User: The target is a dienelactone hydrolase domain-containing protein from Silvanigrellales: MSTPSWRLRMKTMDIEYRVDDTLCRGYLVEPNAQGAKLPGIIFYTDFWGVTERQKKTAEKLANMGAVVLVADMYGNQQCGKTFEDSGRLMNSVIKDNAVYKNRIVTPFELLKKNLHVNQNKLFSIGYCFGGASSLMLARIGEGLTGAISLHGLLTSHIRVSANKKMPKLLVLHGAQDPLVSDQDIKSFNEEMQGCHADYTFISFGNCKHAFSNAEAEENNMTSYSYSADKRSDVYIRQFLTENF

The starting binder is a nanobody: EVQLLESGGGLVQPGGSLRLSCAASGFDSIIFLESWVRQAPGKGPEWVSGIILASGREYYADSVQGRFTISRDNSKNTLYLQMNSLRAEDTAVYYCARGLYSKFDPARKNLVIDSRGQGTLVTVSS

Modelled complex:
């Protein structure tokens, strides 16, 4: 029996924290760093919540040599049962800007305080709802090295000023995503160029919303793309490891 | 729960204009196509126009393309339909409605309606 000496042995656990009056349960993945501090990644899920699929994605990220915390946006690790149920859960968070901001920032601050995390190497990543959340953290947070959004909304009622120093950004977008318009893309580019952000925007020409989710329903809004999913893995890995 | 309240209907001459409003409360709008649906006397419902809140993408039935404009004021949570160059066949009760965009057929331009308001009557008559 032979196990490569570079493979990280990971611990996984639920971590409880409060956001206002709501008890949240994040999913923490810690590789064994043998005393070294590692980069930290805050992970914002799609609107289904902290599902097994997204826990496995977090483990894949942690295997690159990072501490990963999956934020619990809904409280008590609630997951949507249907599209409508997930929409209701998401709306309960985003309807109040202060609630949404606190649901984003609180777990990120918890990750910063983790004893195994290098506070100078902090990243966010998110999918769908979580993609917008990752970009929101980039706009409002402090001490973020890089942020990644996959098939997330680009525009926000909170816009960065020319004086904001943004983290490095990677945006992976489906060109046929009906939730994001050409005007949204133009507005995002103007915002990021206005604050001189170091950002990369990749548009997959034949992809809809949720192109990285192998479990996505095939319909006029969502569709899985194997090639875009695998290319995204390559782009995400390059972005993270070059900035670790 | 979503509540939809239409207003702005009335009597107007052919070639005239009218603006409908729909006040909405409660929403999970990134997954819905917010729409106007009309029902003429003795006819089934006809989807007229829809807008996706997240992107602002607008969709129109062929019968109204170029004459009607849908819009939304996000600060007031209000959906609008500007109707120009009105014709007698536009006479109908107009409803503000929602349905999942994932179940909207863009080729046939029909919508599976999840909820709708009580409607507002538009009469186009000389």
């Amino acid at each position: 029996m032979s196990t490569p000496s570079w493979r990280l042995r990971m611990k996984t656990m639920d971590i409880e924290y409060r956001v206002d009056d709501t008890l949240c349960r994040g999913y923490l993945v810690e590789p064994n760093a043998q005393g070294a501090k590692l980069p930290g990644i805050i992970f914002y899920t799609d609107f289904w919540g902290v599902t097994e699929r997204q826990k496995k994605t977090a483990e894949k990220l942690a295997n690159m040599g990072a501490v990963v915390l999956v934020a619990d946006m809904y409280g008590n690790q609630q997951c949507g049962k249907t599209f409508e149920d997930s929409g209701r859960l998401m709306n309960s968070v985003i309807k109040d800007n202060a609630v949404y901001k606190n649901r984003i920032v609180t777990p990120f601050e918890l990750l910063k305080k983790n004893l195994h995390v290098n506070q100078n190497k902090l990243f966010s990543i998110g999918y769908c709802f979580g993609g917008a959340s990752s970009l929101m953290l980039a706009r409002i947070g402090e001490g973020l090295t890089g942020a990644i959004s996959l098939h997330g909304l680009l525009t926000s009622h909170i816009r960065v000023s020319a004086n904001k120093k943004m983290p490095k950004l990677l945006v992976l977008h489906g060109a046929q995503d009906p939730l994001v318009s050409d005007q949204d893309i133009k507005s995002f580019n103007e915002e990021m160029q206005g604050c001189h952000a170091d950002y990369t925007f990749i548009s997959f020409g034949n992809c809809k919303h949720a192109f990285s989710n192998a479990e996505a329903e095939e319909n006029n809004m969502t569709s899985y793309s194997y090639s875009a999913d695998k290319r995204s893995d390559v782009y995400i890995r390059q972005f993270l490891t070059e900035n670790f | 729960e979503v509540q939809l309240l239409e207003s702005g209907g009335g009597l107007v001459q052919p070639g005239g204009s009218l603006r409908l409003s729909c006040a909405a409360s409660g929403f999970d709008s990134i997954i819905f196509l917010e729409s106007w649906v009309r029902q003429a006397p003795g006819k089934g419902p006809e989807w007229v126009s829809g807008i996706i809140l997240a992107s602002g993408r607008e969709y129109y039935a062929d019968s109204v393309q170029g004459r009607f404009t849908i819009s939304r004021d996000n600060s007031k949570n209000t959906l609008y339909l500007q109707m120009n160059s009105l014709r007698a066949e536009d006479t109908a009760v107009y409803y503000c409605a929602r349905g999942l965009y994932s179940k909207f057929d863009p080729a046939r331009k029909n919508l599976v309606i999840d909820s709708r308001g009580q409607g507002t009557l538009v009469t186009v008559s000389s």

How does it sit on the target?

Model: Every structure and outcome here is predicted by a model, with none measured by experiment. Numbering is sequential along each chain and follows no antibody scheme.

In CDR1, Ile30 meets target Met90 and Leu153, while Ile31 lies by target Phe47 and Phe83. CDR2 covers the target loop from Pro178 to Val180, whose backbone forms hydrogen bonds with binder Ser55 and Arg57. CDR3 reaches target Phe83, Glu84, Pro178, Asn220 and Met221.

User: What does leucine in place of Ile52 do?

Model: The predicted effect is positive, and this variant becomes the reference, the design that later changes build on and are compared with. Leucine keeps the contact with target Pro178 and adds Leu179, perhaps because it branches farther from the backbone.

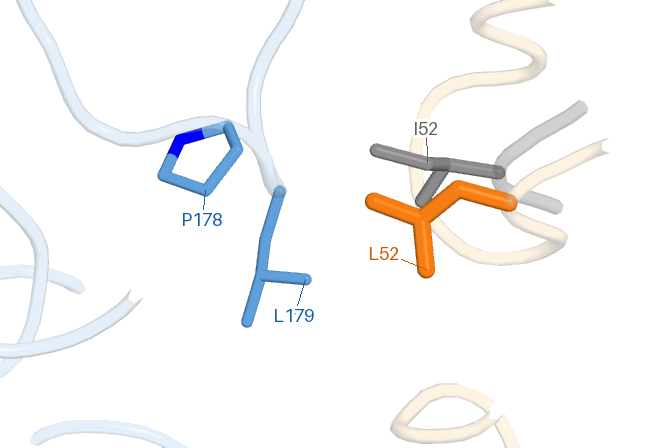
Leucine in place of Ile52 beside target Pro178 and Leu179, with the old side chain gray, the new one orange and target residues blue. These views use one predicted model apiece and draw its polar contacts as dashes; a bond that most other predictions lack is treated as absent in the text.

User: And glutamine in place of Asp28?

Model: The predicted effect is neutral, so the reference stays. Either residue bonds to target Asn91 through the binder's backbone, which may make the side chain unimportant.

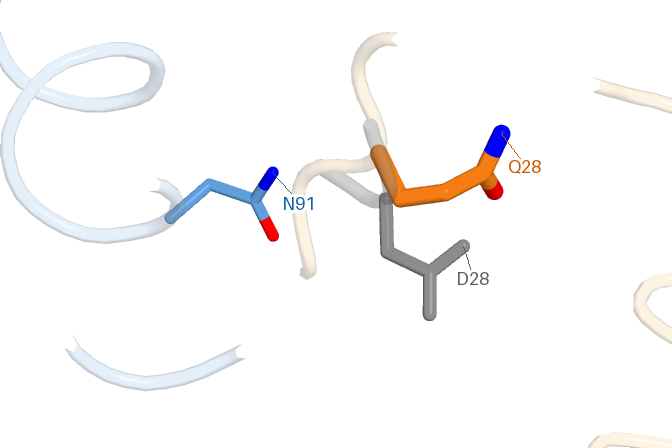
Glutamine in place of Asp28, near target Asn91.

User: What about serine in place of Tyr101?

Model: Predicted affinity is far lower, and the change is dropped. Tyrosine rests against target Pro178, Asn220 and Met221, a surface serine is probably too small to cover. The variant cannot be placed reliably, so its contacts are unknown.

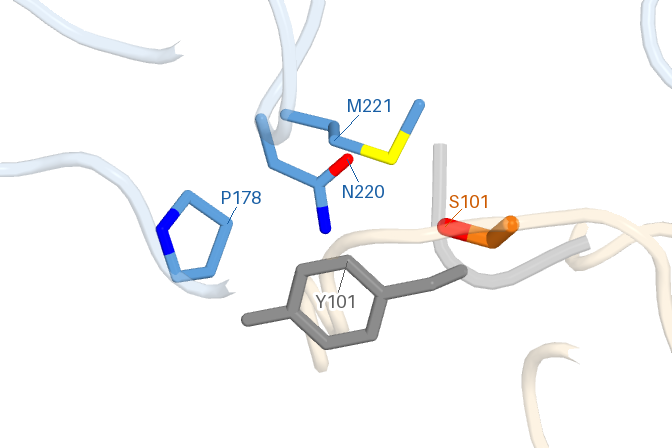
Serine in place of Tyr101, overlaid on the reference pose by target Pro178, Asn220 and Met221.

User: Phenylalanine in place of Ile31?

Model: This is predicted to stabilize the complex and is carried forward. Isoleucine only grazes target Phe47, Phe83 and Gly87, whereas phenylalanine nestles among Phe47, Phe83, Met90, Leu179 and Met221. Filling this hydrophobic patch apparently outweighs the contacts lost between binder Leu52 and target Leu179, and binder Leu100 and target Glu84.

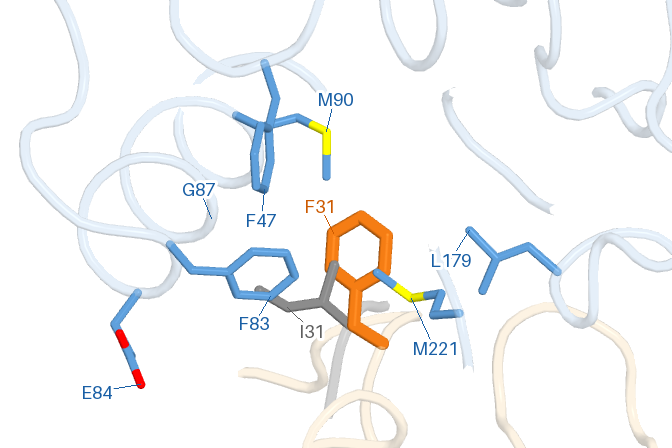
Phenylalanine in place of Ile31, among target Phe47, Phe83, Met90, Leu179 and Met221.

User: How does aspartate in place of Ser102 fare?

Model: It is far inferior by the score and is discarded. Aspartate keeps serine's contact with target Met221 and adds Phe83, but brings a negative charge close to target Glu217. Repulsion likely overwhelms the extra packing.

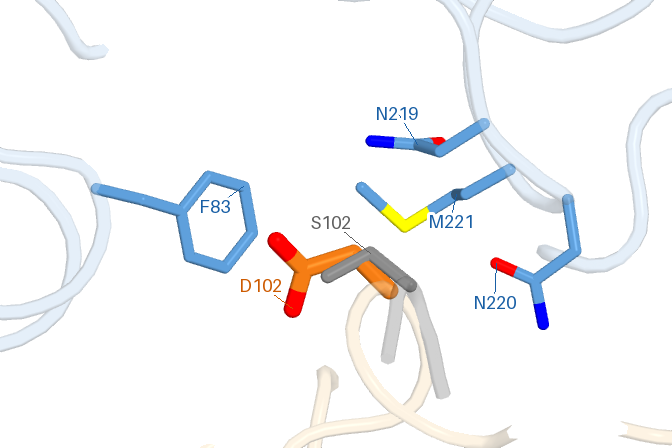
Aspartate in place of Ser102, near target Phe83 and Met221.

User: Suppose we combine isoleucine in place of Phe31, alanine in place of Ser102 and glutamate in place of Pro106?

Model: The predicted effect is negative, so the reference holds. Isoleucine gives up target Met90 and Leu179, alanine still touches Met221, and glutamate only brushes Asn220, where proline sat snugly. Losing the ring is a plausible cause, though this variant cannot separate the changes.

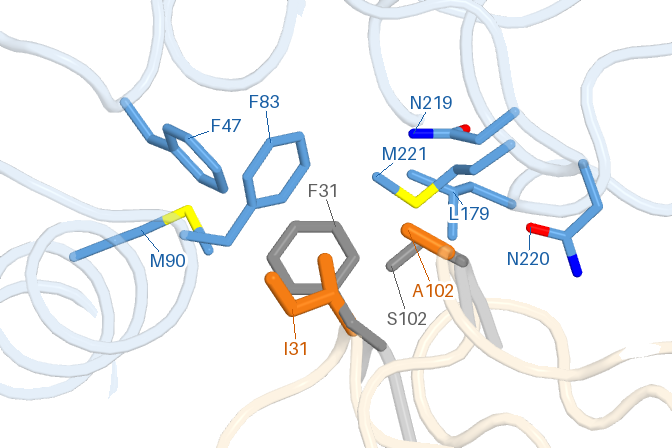
Isoleucine in place of Phe31 and alanine in place of Ser102, with target Phe47, Phe83, Met90 and Met221.

User: What happens with phenylalanine in place of Arg57?

Model: It is predicted to destabilize the complex greatly, so arginine stays. The ring touches target Pro178 and Ser181 but cannot reproduce arginine's hydrogen bonds to the backbone of Pro178 and Val180, which probably anchor CDR2.

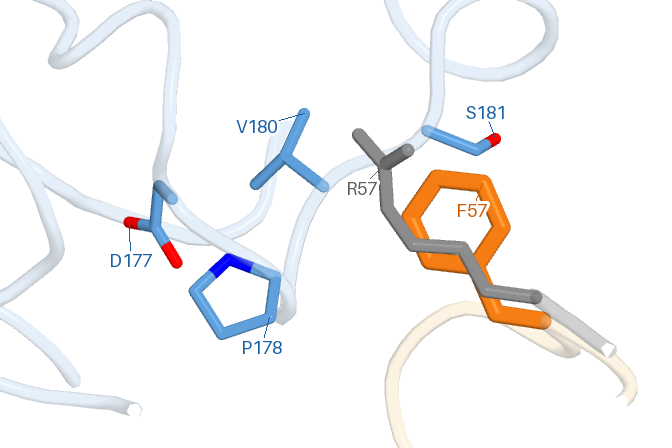
Phenylalanine in place of Arg57, beside target Pro178, Val180 and Ser181.

User: And tryptophan in place of Leu52?

Model: Predicted affinity is much lower, and leucine remains. Leucine sits against target Pro178, where tryptophan may be too bulky, but no dependable pose emerges to confirm that.

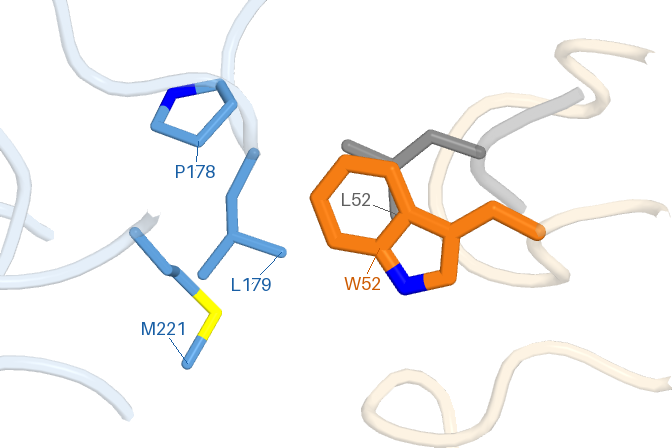
Tryptophan in place of Leu52, with target Pro178, Leu179 and Met221.

User: What about histidine in place of Phe27, phenylalanine in place of Tyr101 and asparagine in place of Ser102?

Model: This variant is superior by the score and becomes the reference. Histidine keeps the contact with target Asn91, and phenylalanine preserves tyrosine's contacts without the hydroxyl. Asparagine touches target Phe83 as well as Met221, as aspartate does, but carries no charge. Binder Leu100 also regains target Glu84. The added packing may help, but no single change can take the credit.

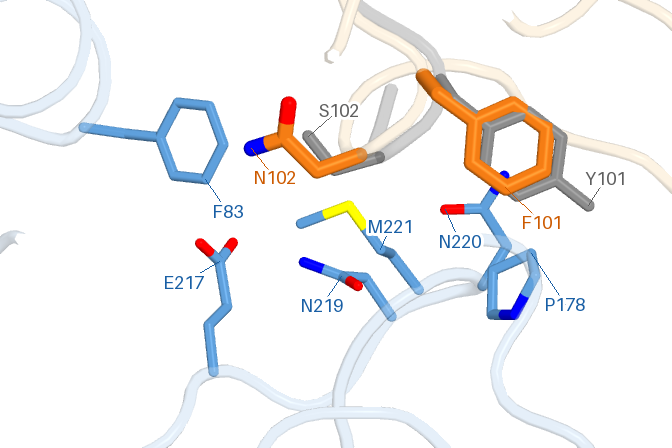
Phenylalanine in place of Tyr101 and asparagine in place of Ser102, near target Phe83, Pro178, Asn220 and Met221.

User: Methionine in place of Ala54?

Model: The predicted effect is strongly negative, so alanine stays. Methionine reaches target Leu153 in addition to Leu179, but binder His27 loses target Asn91 and binder Ser55 loses target Val180. The longer side chain may push the binder out of position.

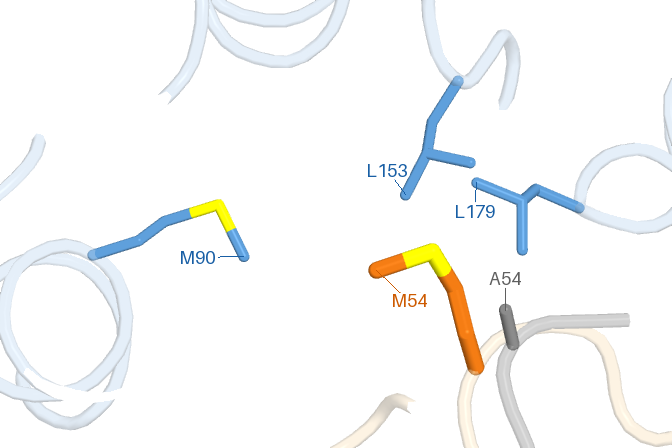
Methionine in place of Ala54, by target Met90, Leu153 and Leu179.

User: How about tyrosine in place of Ser55, aspartate in place of Leu100 and glycine in place of Asn102?

Model: Together they are predicted to destabilize the complex severely, and none is kept. The variant's placement is too uncertain to read contacts from. Crowding at the target's Pro178 loop, or lost packing against its Phe83, could contribute.

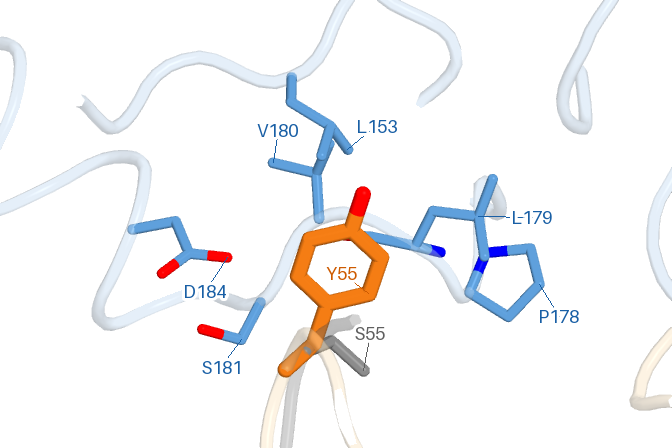
Tyrosine in place of Ser55, overlaid on the reference pose by target Pro178, Leu179 and Val180.

User: And phenylalanine in place of His27, isoleucine in place of Leu52 and alanine in place of Asn102?

Model: Predicted affinity is lower, leaving the reference as it is. Phenylalanine still meets target Asn91, but isoleucine loses Leu179 and alanine loses Phe83. This agrees with the earlier preference for leucine, although each change's share is unresolved.

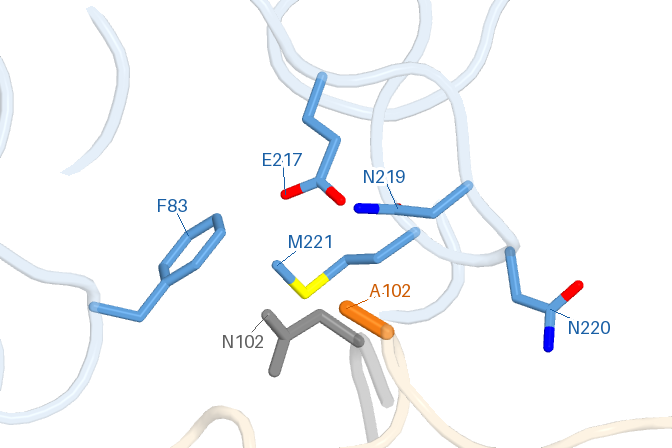
Alanine in place of Asn102, near target Phe83 and Met221.

User: What of phenylalanine in place of His27, serine in place of Leu100 and tyrosine in place of Phe101?

Model: The variant is about level by the score and is not adopted. Serine loses target Glu84 and scarcely reaches Phe83, while phenylalanine adds Gly87 and Arg88, and tyrosine keeps the existing contacts. Gains and losses may cancel, or each may be small.

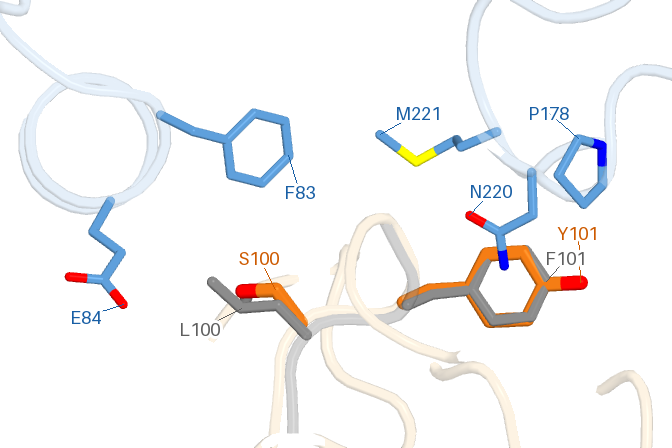
Serine in place of Leu100 and tyrosine in place of Phe101, with target Phe83, Glu84, Pro178 and Asn220.

User: Valine in place of Ser55?

Model: Predicted affinity is far lower, so serine stays. Valine touches target Leu179 and Ser181 but has no hydroxyl, and the hydrogen bond to the Pro178 backbone disappears. Binder Arg57 also loses its bond to target Val180, suggesting that serine helps position its neighbor.

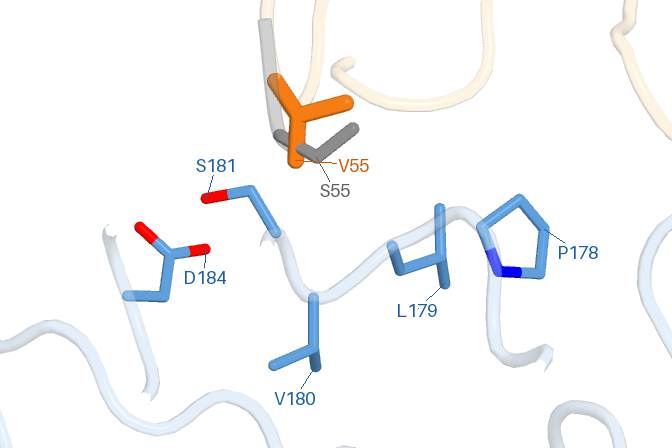
Valine in place of Ser55, beside target Pro178, Leu179, Val180 and Ser181.

User: And glutamate in place of Pro106 on its own?

Model: Predicted affinity is essentially unchanged, and the reference stands. Proline's contact with target Asn220 fades to a light touch with glutamate, so it seems to contribute little.

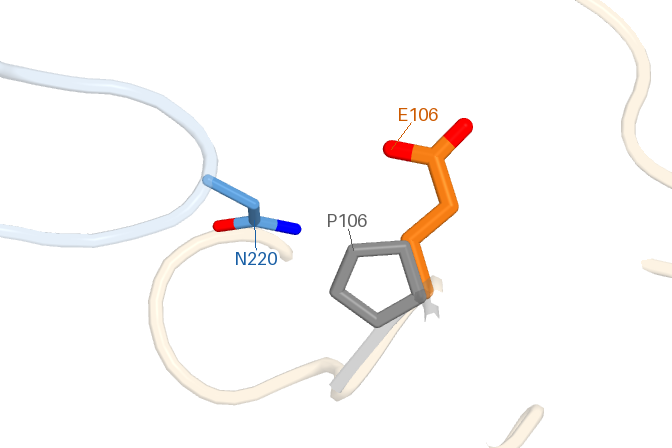
Glutamate in place of Pro106, near target Asn220.

User: Which design is best overall?

Model: The current reference is far superior to the start by the score, with a moderately confident predicted interface. It carries His27, Phe31, Leu52, Phe101 and Asn102: EVQLLESGGGLVQPGGSLRLSCAASGHDSIFFLESWVRQAPGKGPEWVSGILLASGREYYADSVQGRFTISRDNSKNTLYLQMNSLRAEDTAVYYCARGLFNKFDPARKNLVIDSRGQGTLVTVSS

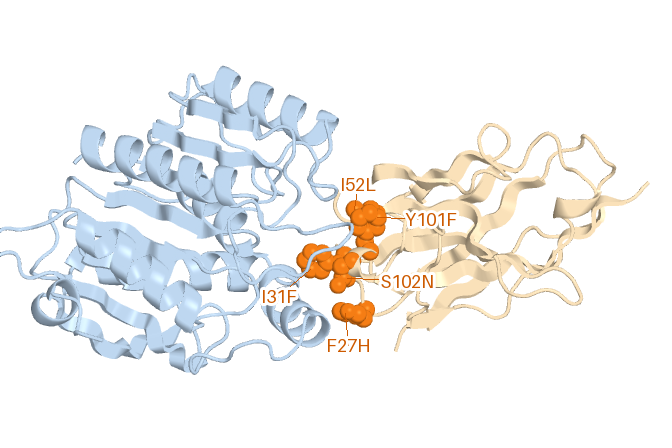
The final complex, with the target pale blue, the binder pale orange and side chains that differ from the start as orange spheres.

User: What does this target want from a binder?

Model: The predictions favor phenylalanine at binder position 31, filling the hydrophobic patch around target Phe47, Phe83 and Met90. Along the target's Pro178 loop, they favor a close fit from binder Leu52 and a small Ala54, with Ser55 and Arg57 hydrogen bonding to the target backbone.

In CDR3, they favor an aromatic ring at 101, either phenylalanine or tyrosine, and an uncharged residue at 102, with asparagine in the best combination. Binder Lys103 forms a modelled salt bridge with target Glu84, though no variant tests it. Binder positions 28 and 106 tolerate the changes tried.

The predictions disfavor extra bulk at binder positions 52 and 54, losing the hydrogen bonds at 55 or 57, shrinking 101 to serine, and a negative charge at 102 beside target Glu217.